Mutating a nanobody against a KfrA domain

The target is a KfrA N-terminal DNA-binding domain-containing protein from Hymenobacter.

Target sequence: MEQNTNEPTEFQQILQRLGTGNTVVRDTIALLAERGLKVSRSAMYQALDGRSNRRELIEAFLETAEAEFERRRQVRERAARLINNA

Starting nanobody, numbered sequentially like the target: QVQLVESGGGVVQAGGSLRLSCAASGSIDGILAMAWYRQAPGNVRRLVAAIYTILGVINYEDSVRGRFTISRDNAENTVSLQMNSLKPEDTAIYYCNVRFLSGRRQRIADSWGQGTQVTVSS

The predicted pose of the binder on its target:
């Protein structure tokens, strides 16, 4: 472990993997609203930073992030097929 | 459509063990997560454990951490829940759940098993 660490949480690491400009937090809030739970961006970031223990927010975030990575995987797979058939 | 086949529920003494199993079949491209939920009488259905396909994250309810182990076997699309050190408060109907991308718009959808009863007697 680094001496002067500012270690991101597991969830912050997922956000880093998603990259800048991703819409996953916004999409998570929309998903929660569809399920009847209105959540602010601040409440989401508190959960993702480990500053609150709201399981339903984390569950929705993980689900939304996984969906985005799968969509990216499917795009990459389709592009690879087109290149290989050239 | 994803079809789910569950097995493994039953009655055990407190401190005992059970293993639940669930196999997902059908149109399986885009599986996001496989999970177990449970519902005790008079309560809402709640997540027990989930395993996410790409992220590799395993998420447990706090009350089962260290006692339950979710795993996804090498036969793929089969999820198991090993339940050790069972307590009476673990008594519930346990449901297998699969989350997946569906349709051209790639919306998150899910499928549920019919549920299997787990009863832990003191």
């Amino acid at each position: 472990m680094e001496q002067n660490t500012n270690e991101p949480t597991e969830f912050q690491q997922i956000l880093q993997r998603l990259g800048t400009g991703n819409t996953v937090v916004r999409d998570t809030i929309a998903l929660l609203a569809e399920r009847g739970l209105k959540v602010s961006r601040s409440a989401m970031y508190q959960a993702l930073d480990g500053r609150s223990n709201r399981r339903e927010l984390i569950e929705a975030f993980l689900e939304t992030a996984e969906a985005e990575f799968e969509r990216r995987r499917q795009v990459r797979e389709r592009a690879a097929r087109l290149i290989n058939n050239a | 459509q994803v079809q789910l086949v569950e097995s493994g529920g039953g009655v055990v003494q407190a401190g005992g063990s059970l293993r639940l199993s669930c196999a997902a079949s059908g149109s399986i491209d885009g599986i996001l997560a496989m999970a177990w939920y449970r519902q005790a009488p008079g309560n809402v259905r709640r997540l027990v454990a989930a395993i996410y396909t790409i992220l590799g994250v395993i998420n447990y309810e706090d009350s089962v951490r260290g006692r339950f182990t979710i795993s996804r076997d090498n036969a793929e699309n089969t999820v198991s829940l090993q339940m050790n050190s069972l307590k009476p408060e673990d008594t519930a109907i346990y449901y297998c759940n699969v989350r997946f991308l569906s349709g051209r718009r790639q919306r998150i959808a899910d499928s549920w098993g019919q549920g299997t009863q787990v009863t832990v007697s003191s």

All structures and changes in binding are computed predictions, not measurements.

Q: What does p.Phe100Arg/p.Gln106Leu do to the starting nanobody? In its CDR3 loop, Phe100 has no steady partner, while Gln106 packs against target Arg71 and hydrogen-bonds to Gln74 and, through the backbone, Arg71.

A: Predicted affinity decreases sharply, and no reliable binding arrangement emerges. Leucine cannot make side-chain hydrogen bonds, but this mutant cannot separate the two mutations.

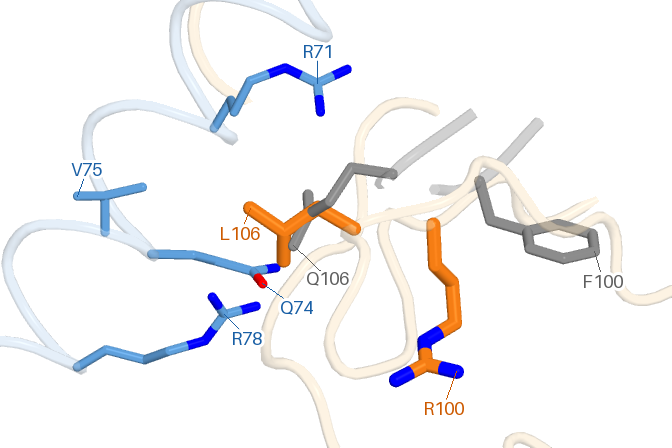
Mutations p.Phe100Arg/p.Gln106Leu near target Arg71 and Gln74, with old side chains gray, new ones orange and target residues blue. Only one of the repeated predictions is pictured each time, with dashes for its possible hydrogen bonds; only those that persist from model to model count as bonds in the text.

Q: In CDR2, Asn59 rests against target Leu62. How does p.Asn59Tyr fare?

A: Predicted binding is far weaker, with no dependable placement. The larger ring may not fit beside target Leu62.

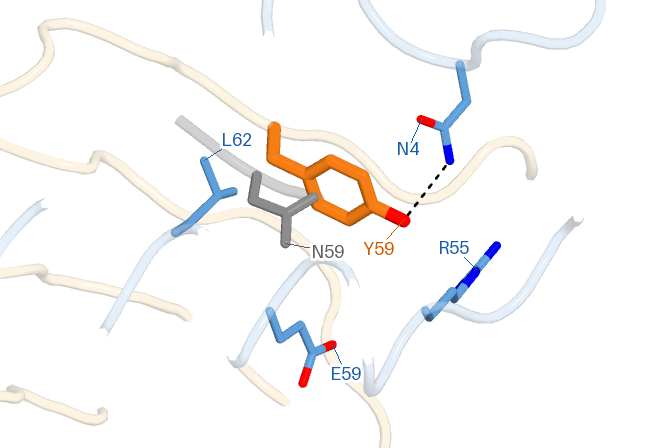
Mutation p.Asn59Tyr near target Glu59 and Leu62.

Q: What follows from p.Arg99Ala? This CDR3 arginine packs against target Glu63 and forms a salt bridge with it, but also lies near target Arg35.

A: Predicted affinity increases, and the mutant becomes the current lead. Ala99 only grazes target Glu63, which now has nanobody Asp110 nearby. Nanobody Ile54 leaves target Arg73, and nanobody Arg65 moves away from target Arg55. Relief from repulsion by target Arg35 may outweigh the lost salt bridge.

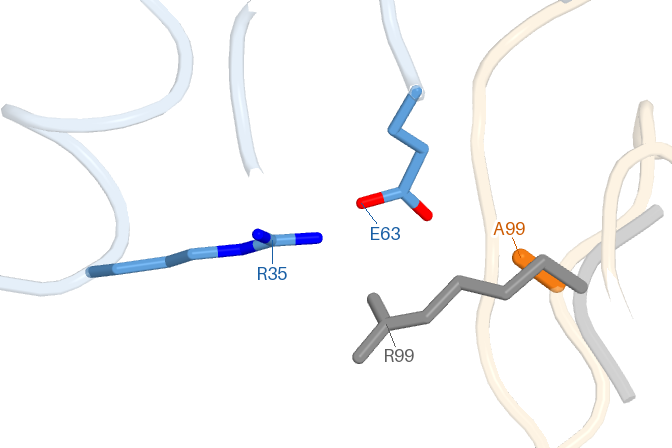
Mutation p.Arg99Ala near target Arg35 and Glu63.

Q: How does p.Tyr52Arg/p.Asp110Tyr compare with the current lead? Tyr52 in CDR2 lies against target Leu62 and Glu66; Asp110 in CDR3 forms a salt bridge with target Arg35 but sits near Glu63.

A: The predicted loss is large, and the complex cannot be modelled with confidence. Losing the aromatic ring, the salt bridge or both could be responsible.

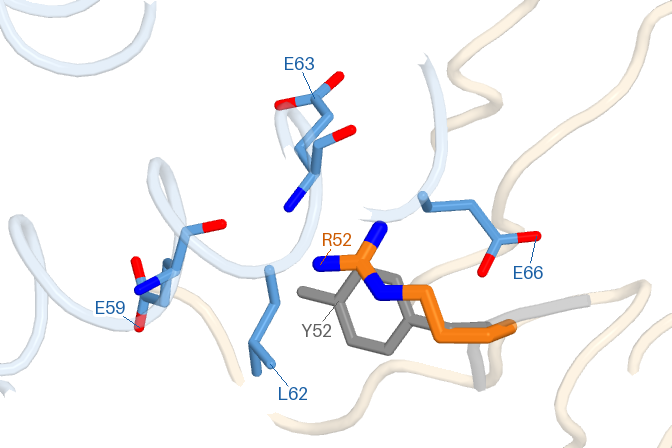
Mutation p.Tyr52Arg, overlaid on the earlier pose, near target Leu62 and Glu66.

Q: Ile54 in CDR2 touches target Glu66, Phe69 and Glu70, with a backbone hydrogen bond to Glu66. What happens with p.Ile54Tyr?

A: The predicted effect is negative. Tyrosine keeps the hydrogen bond but packs only against target Phe69, suggesting that a flat ring follows this helix surface less closely.

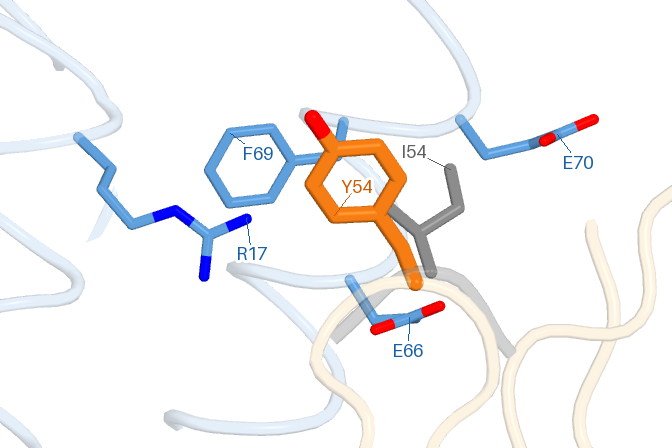
Mutation p.Ile54Tyr near target Glu66, Phe69 and Glu70.

Q: What about p.Gly30His, where the CDR1 glycine just brushes target Glu70?

A: Predicted binding is weaker. Histidine does pack against target Glu70, but nanobody Arg65 again approaches the similarly charged target Arg55. That repulsion, or the loss of glycine's backbone freedom, may cancel the benefit.

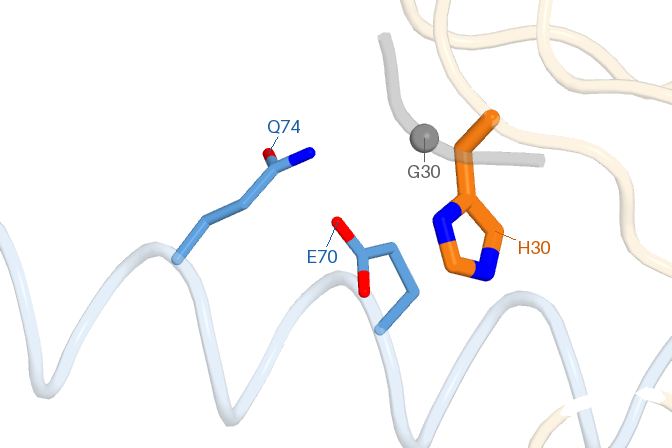
Mutation p.Gly30His near target Glu70 and Gln74.

Q: Tyr52 contacts target Leu62 and Glu66, and Ile108 in CDR3 contacts target Glu63 and Ala67. What is the effect of p.Tyr52Asn/p.Ile108Asn?

A: Predicted affinity decreases steeply, leaving the nanobody's position uncertain. Both mutations replace a larger packing surface with a small polar group, so either could contribute.

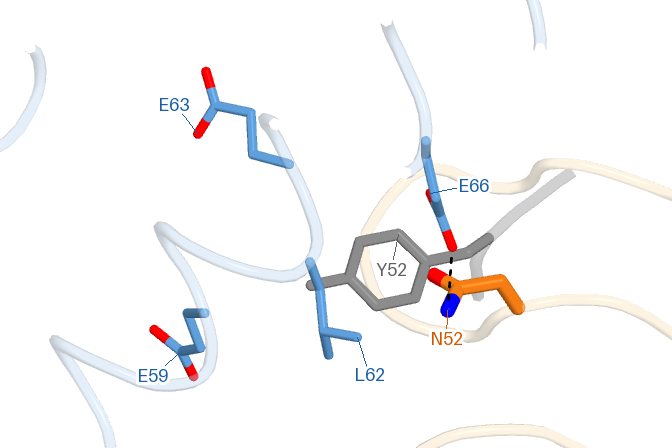
Mutation p.Tyr52Asn near target Leu62, Glu63 and Glu66.

Q: How does p.Ile108Lys behave, given that the isoleucine sits against target Glu63 and Ala67?

A: The predicted effect is strongly negative, with no trustworthy pose. Despite the nearby glutamate, this spot probably prefers compact nonpolar packing to a flexible positive charge.

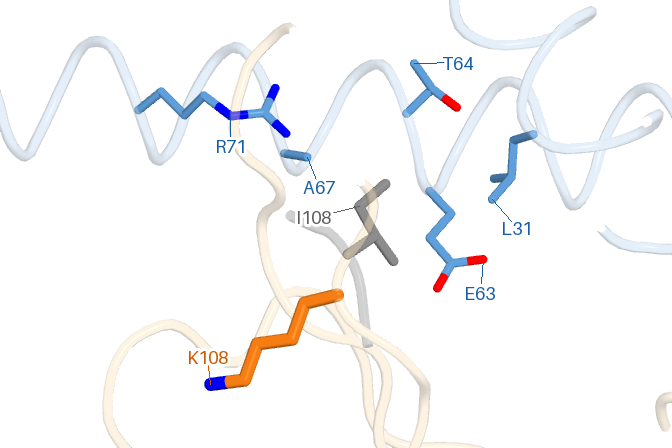
Mutation p.Ile108Lys, overlaid on the earlier pose, near target Glu63, Ala67 and Arg71.

Q: What does p.Leu55Pro/p.Gln106Gly do? Leu55 in CDR2 nestles among target Ile14, Leu62, Glu66 and Phe69, with a backbone hydrogen bond to Glu66; Gln106 engages target Arg71 and Gln74.

A: Predicted binding is much weaker, and no convincing complex forms. Proline lacks a backbone NH to donate and glycine has no side chain, so either mutation is a plausible cause.

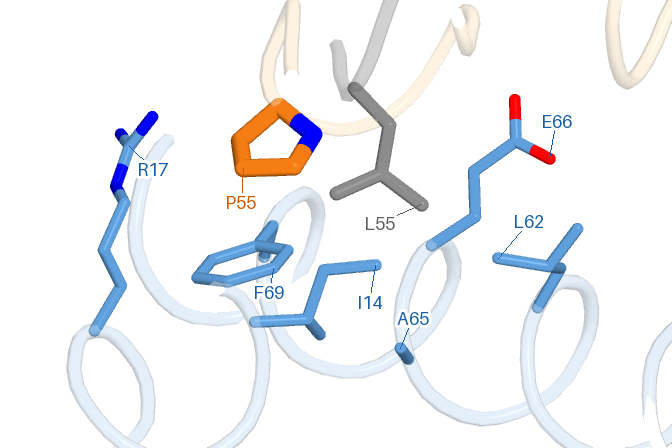
Mutation p.Leu55Pro near target Ile14, Leu62, Glu66 and Phe69.

Q: What does p.Gln106Leu do alone, replacing the glutamine that hydrogen-bonds to target Arg71 and Gln74?

A: It brings a large predicted loss. The nanobody shifts, Leu106 finds no lasting partner, and nanobody Leu55 stops packing against target Glu66. The glutamine's amide probably helps anchor CDR3, and its removal could suffice to explain the first mutant.

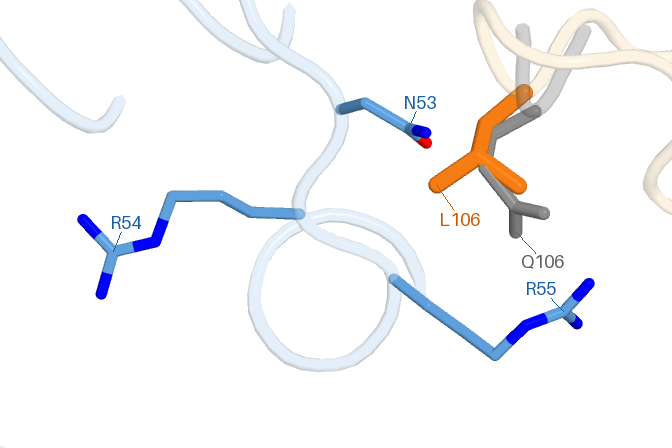
Mutation p.Gln106Leu, with the old binder overlaid on the new pose, near target Asn53, Arg54 and Arg55.

Q: Leu101 in CDR3 lies along target Ala67, Glu70 and Arg71. How does p.Leu101Ile compare?

A: Predicted affinity decreases markedly. Isoleucine keeps target Ala67 and Glu70 but loses Arg71, while nanobody Tyr52 gains target Glu63. Branching nearer the backbone may spoil the fit, though these modest contact changes hardly explain so large an effect.

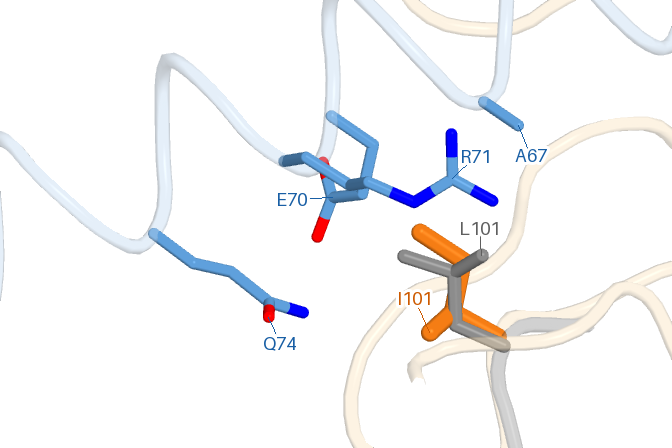
Mutation p.Leu101Ile near target Ala67, Glu70 and Arg71.

Q: What comes of p.Leu32Pro/p.Ala99Pro? Leu32 in CDR1 covers target Glu66, Ala67 and Glu70, and Ala99 scarcely reaches target Glu63.

A: The result is a predicted loss. The pose moves: Pro32 gives up target Ala67, and nanobody Leu101 loses target Ala67, Glu70 and Arg71. Pro99 and nanobody Tyr52 now pack against target Glu63, and nanobody Leu55 reaches target Arg17 and Ala65, apparently without compensating. Either proline could be distorting its loop.

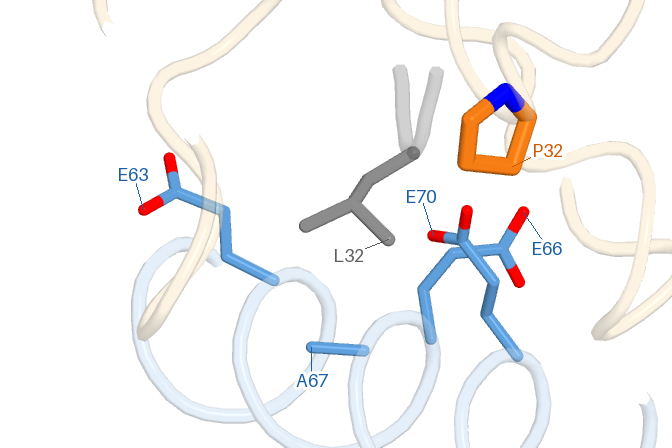
Mutation p.Leu32Pro near target Glu66, Ala67 and Glu70.

Q: With Ile54 touching target Glu66, Phe69 and Glu70, what does p.Ile54Val do?

A: Predicted binding is weaker. Valine retains the contacts with target Glu66 and Phe69 but seems too short to reach Glu70, a partner tyrosine also lost.

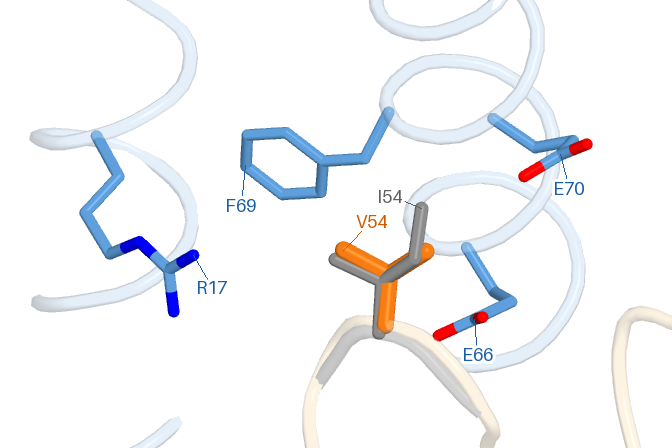
Mutation p.Ile54Val near target Glu66, Phe69 and Glu70.

Q: Thr53 in CDR2 makes a backbone hydrogen bond to target Glu66, and Ala99 skims target Glu63. How does p.Thr53Ile/p.Ala99Arg fare?

A: The predicted effect is strongly negative. Ile53 keeps the hydrogen bond, and nanobody Asp110 moves away from target Glu63. Arg99 regains both its salt bridge to target Glu63 and its closeness to Arg35. Undoing the earlier gain probably costs something, but the share due to Ile53 is unknown.

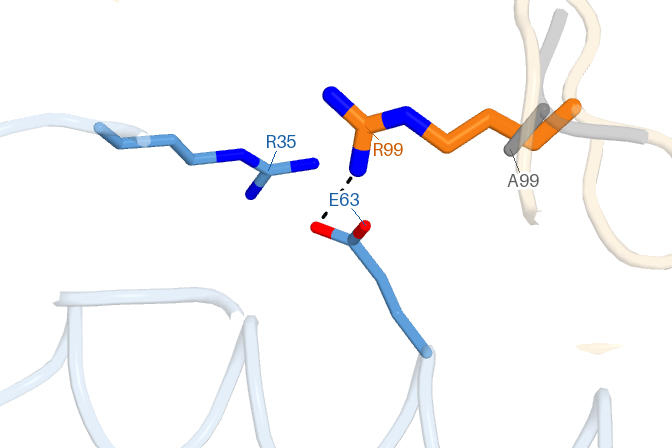
Mutation p.Ala99Arg near target Arg35 and Glu63.

Q: What happens with p.Leu32Asn/p.Ile54Leu? Leu32 lies on target Glu66, Ala67 and Glu70; Ile54 lies on target Glu66, Phe69 and Glu70, with a backbone hydrogen bond to Glu66.

A: Predicted binding is stronger, so both mutations join Ala99 in the current lead. Asn32 hydrogen-bonds to target Glu66 and Glu70. Leu54 keeps the isoleucine's contacts and, like nanobody Leu55, adds a backbone hydrogen bond to target Arg17. As the pose shifts, nanobody Tyr52 gains target Glu63 and Leu55 gains target Ala65, while Leu101 leaves target Glu70 and Arg71 and Gln106 loses its bond to target Arg71. An amide plausibly suits this acidic surface, but neither mutation can be credited alone.

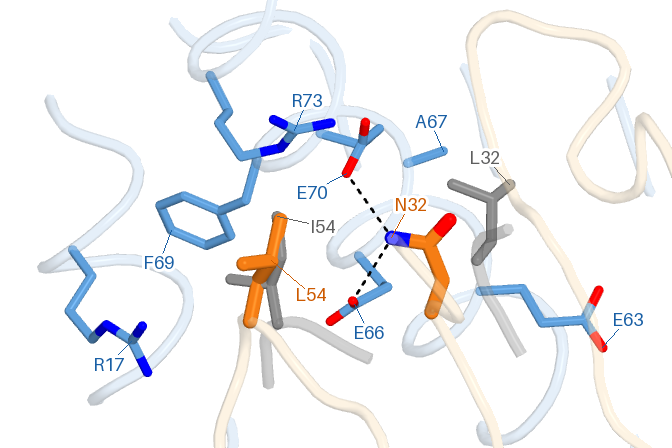
Mutations p.Leu32Asn/p.Ile54Leu near target Arg17, Glu66, Phe69 and Glu70.

Q: Tyr52 now rests on target Leu62, Glu63 and Glu66. What is the effect of p.Tyr52Phe?

A: Predicted affinity decreases greatly, with no reliable pose. Only the hydroxyl is removed, so it seems important in these acidic surroundings, although the modelled contacts show no hydrogen bond to explain why.

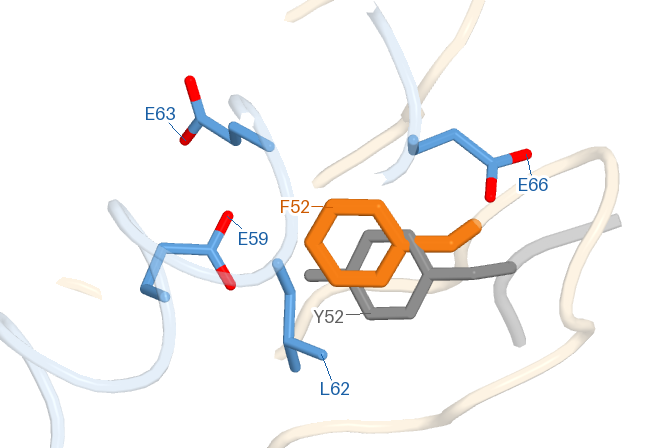
Mutation p.Tyr52Phe near target Leu62, Glu63 and Glu66.

Q: How does p.Leu54Tyr/p.Leu55Phe compare? Both leucines touch target Glu66 and Phe69 and make backbone hydrogen bonds to Arg17 and Glu66. Leu54 also meets target Glu70, and Leu55 meets target Ile14, Leu62 and Ala65.

A: The predicted loss is large, and docking becomes uncertain. Adjacent rings may crowd the site; Tyr54 was unfavorable earlier, but Phe55 is untested alone.

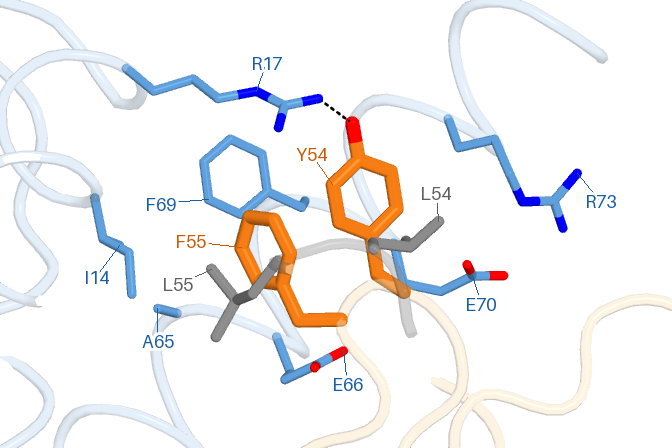
Mutations p.Leu54Tyr/p.Leu55Phe near target Ile14, Arg17, Glu66 and Phe69.

Q: What about p.Leu54Tyr/p.Val57Trp? Leu54 engages target Arg17, Glu66, Phe69 and Glu70, while Val57 in CDR2 touches target Glu10 and Leu62.

A: Predicted binding is far weaker, without a dependable pose. Added bulk is a likely cause, though the tryptophan's own effect cannot be separated.

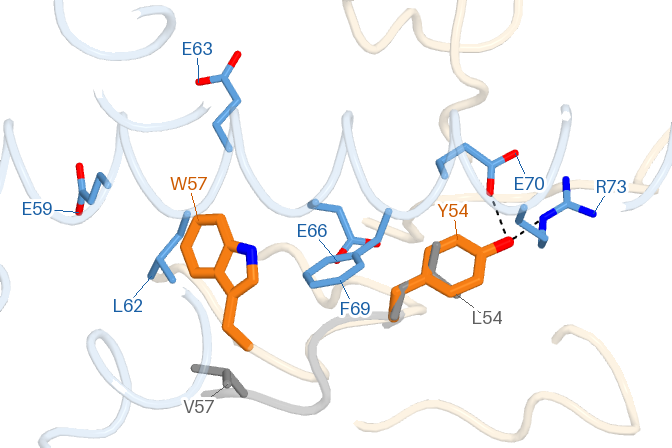
Mutations p.Leu54Tyr/p.Val57Trp near target Leu62, Glu66, Phe69 and Glu70.

The best design overall carries p.Leu32Asn/p.Ile54Leu/p.Arg99Ala. Its predicted binding is far stronger than the starting nanobody's, and its interface is modelled with confidence.

Final sequence: QVQLVESGGGVVQAGGSLRLSCAASGSIDGINAMAWYRQAPGNVRRLVAAIYTLLGVINYEDSVRGRFTISRDNAENTVSLQMNSLKPEDTAIYYCNVAFLSGRRQRIADSWGQGTQVTVSS

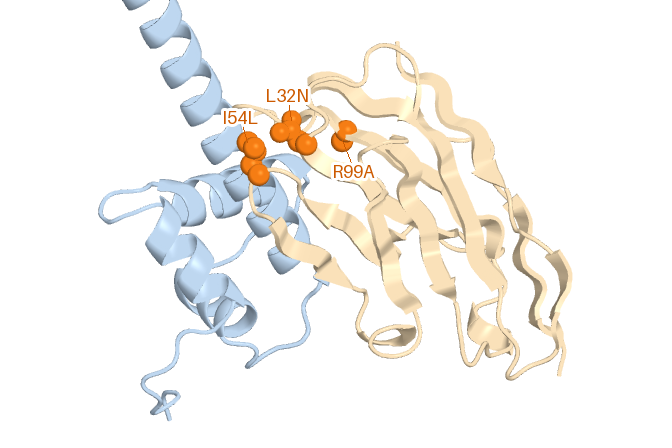
The final complex, with the target pale blue, the nanobody pale orange and side chains that differ from the start as orange spheres.

The predictions favor a binder that fits closely along the acidic target helix from Glu59 to Glu70. CDR2 carries much of the interface: its backbone at positions 53 to 55 hydrogen-bonds to target Glu66, and at 54 and 55 to target Arg17. Aliphatic Leu54, Leu55 and Val57 together cover target Ile14, Leu62 and Phe69. The favored nanobody keeps tyrosine at 52 and compact asparagine at 59, and pairs Leu54 with Asn32, whose amide suits target Glu66 and Glu70.

In CDR3, the predictions favor small, neutral alanine at 99, leucine at 101, isoleucine at 108 and polar glutamine at 106, although these were tested before the pose shifted. In the final model, Gln106 hydrogen-bonds to target Thr64, and nanobody Arg46, Arg104 and Arg107 form salt bridges with target Glu56, Asp27 and Glu63, respectively.

The predictions argue against added aromatic bulk in CDR2, a shorter side chain at 54, histidine at 30, and the proline-containing combinations tried. Positive charge at 99 or 108 is also disfavored, despite the acidic surface, and even conservative swaps at 52 and 101 bring large predicted losses.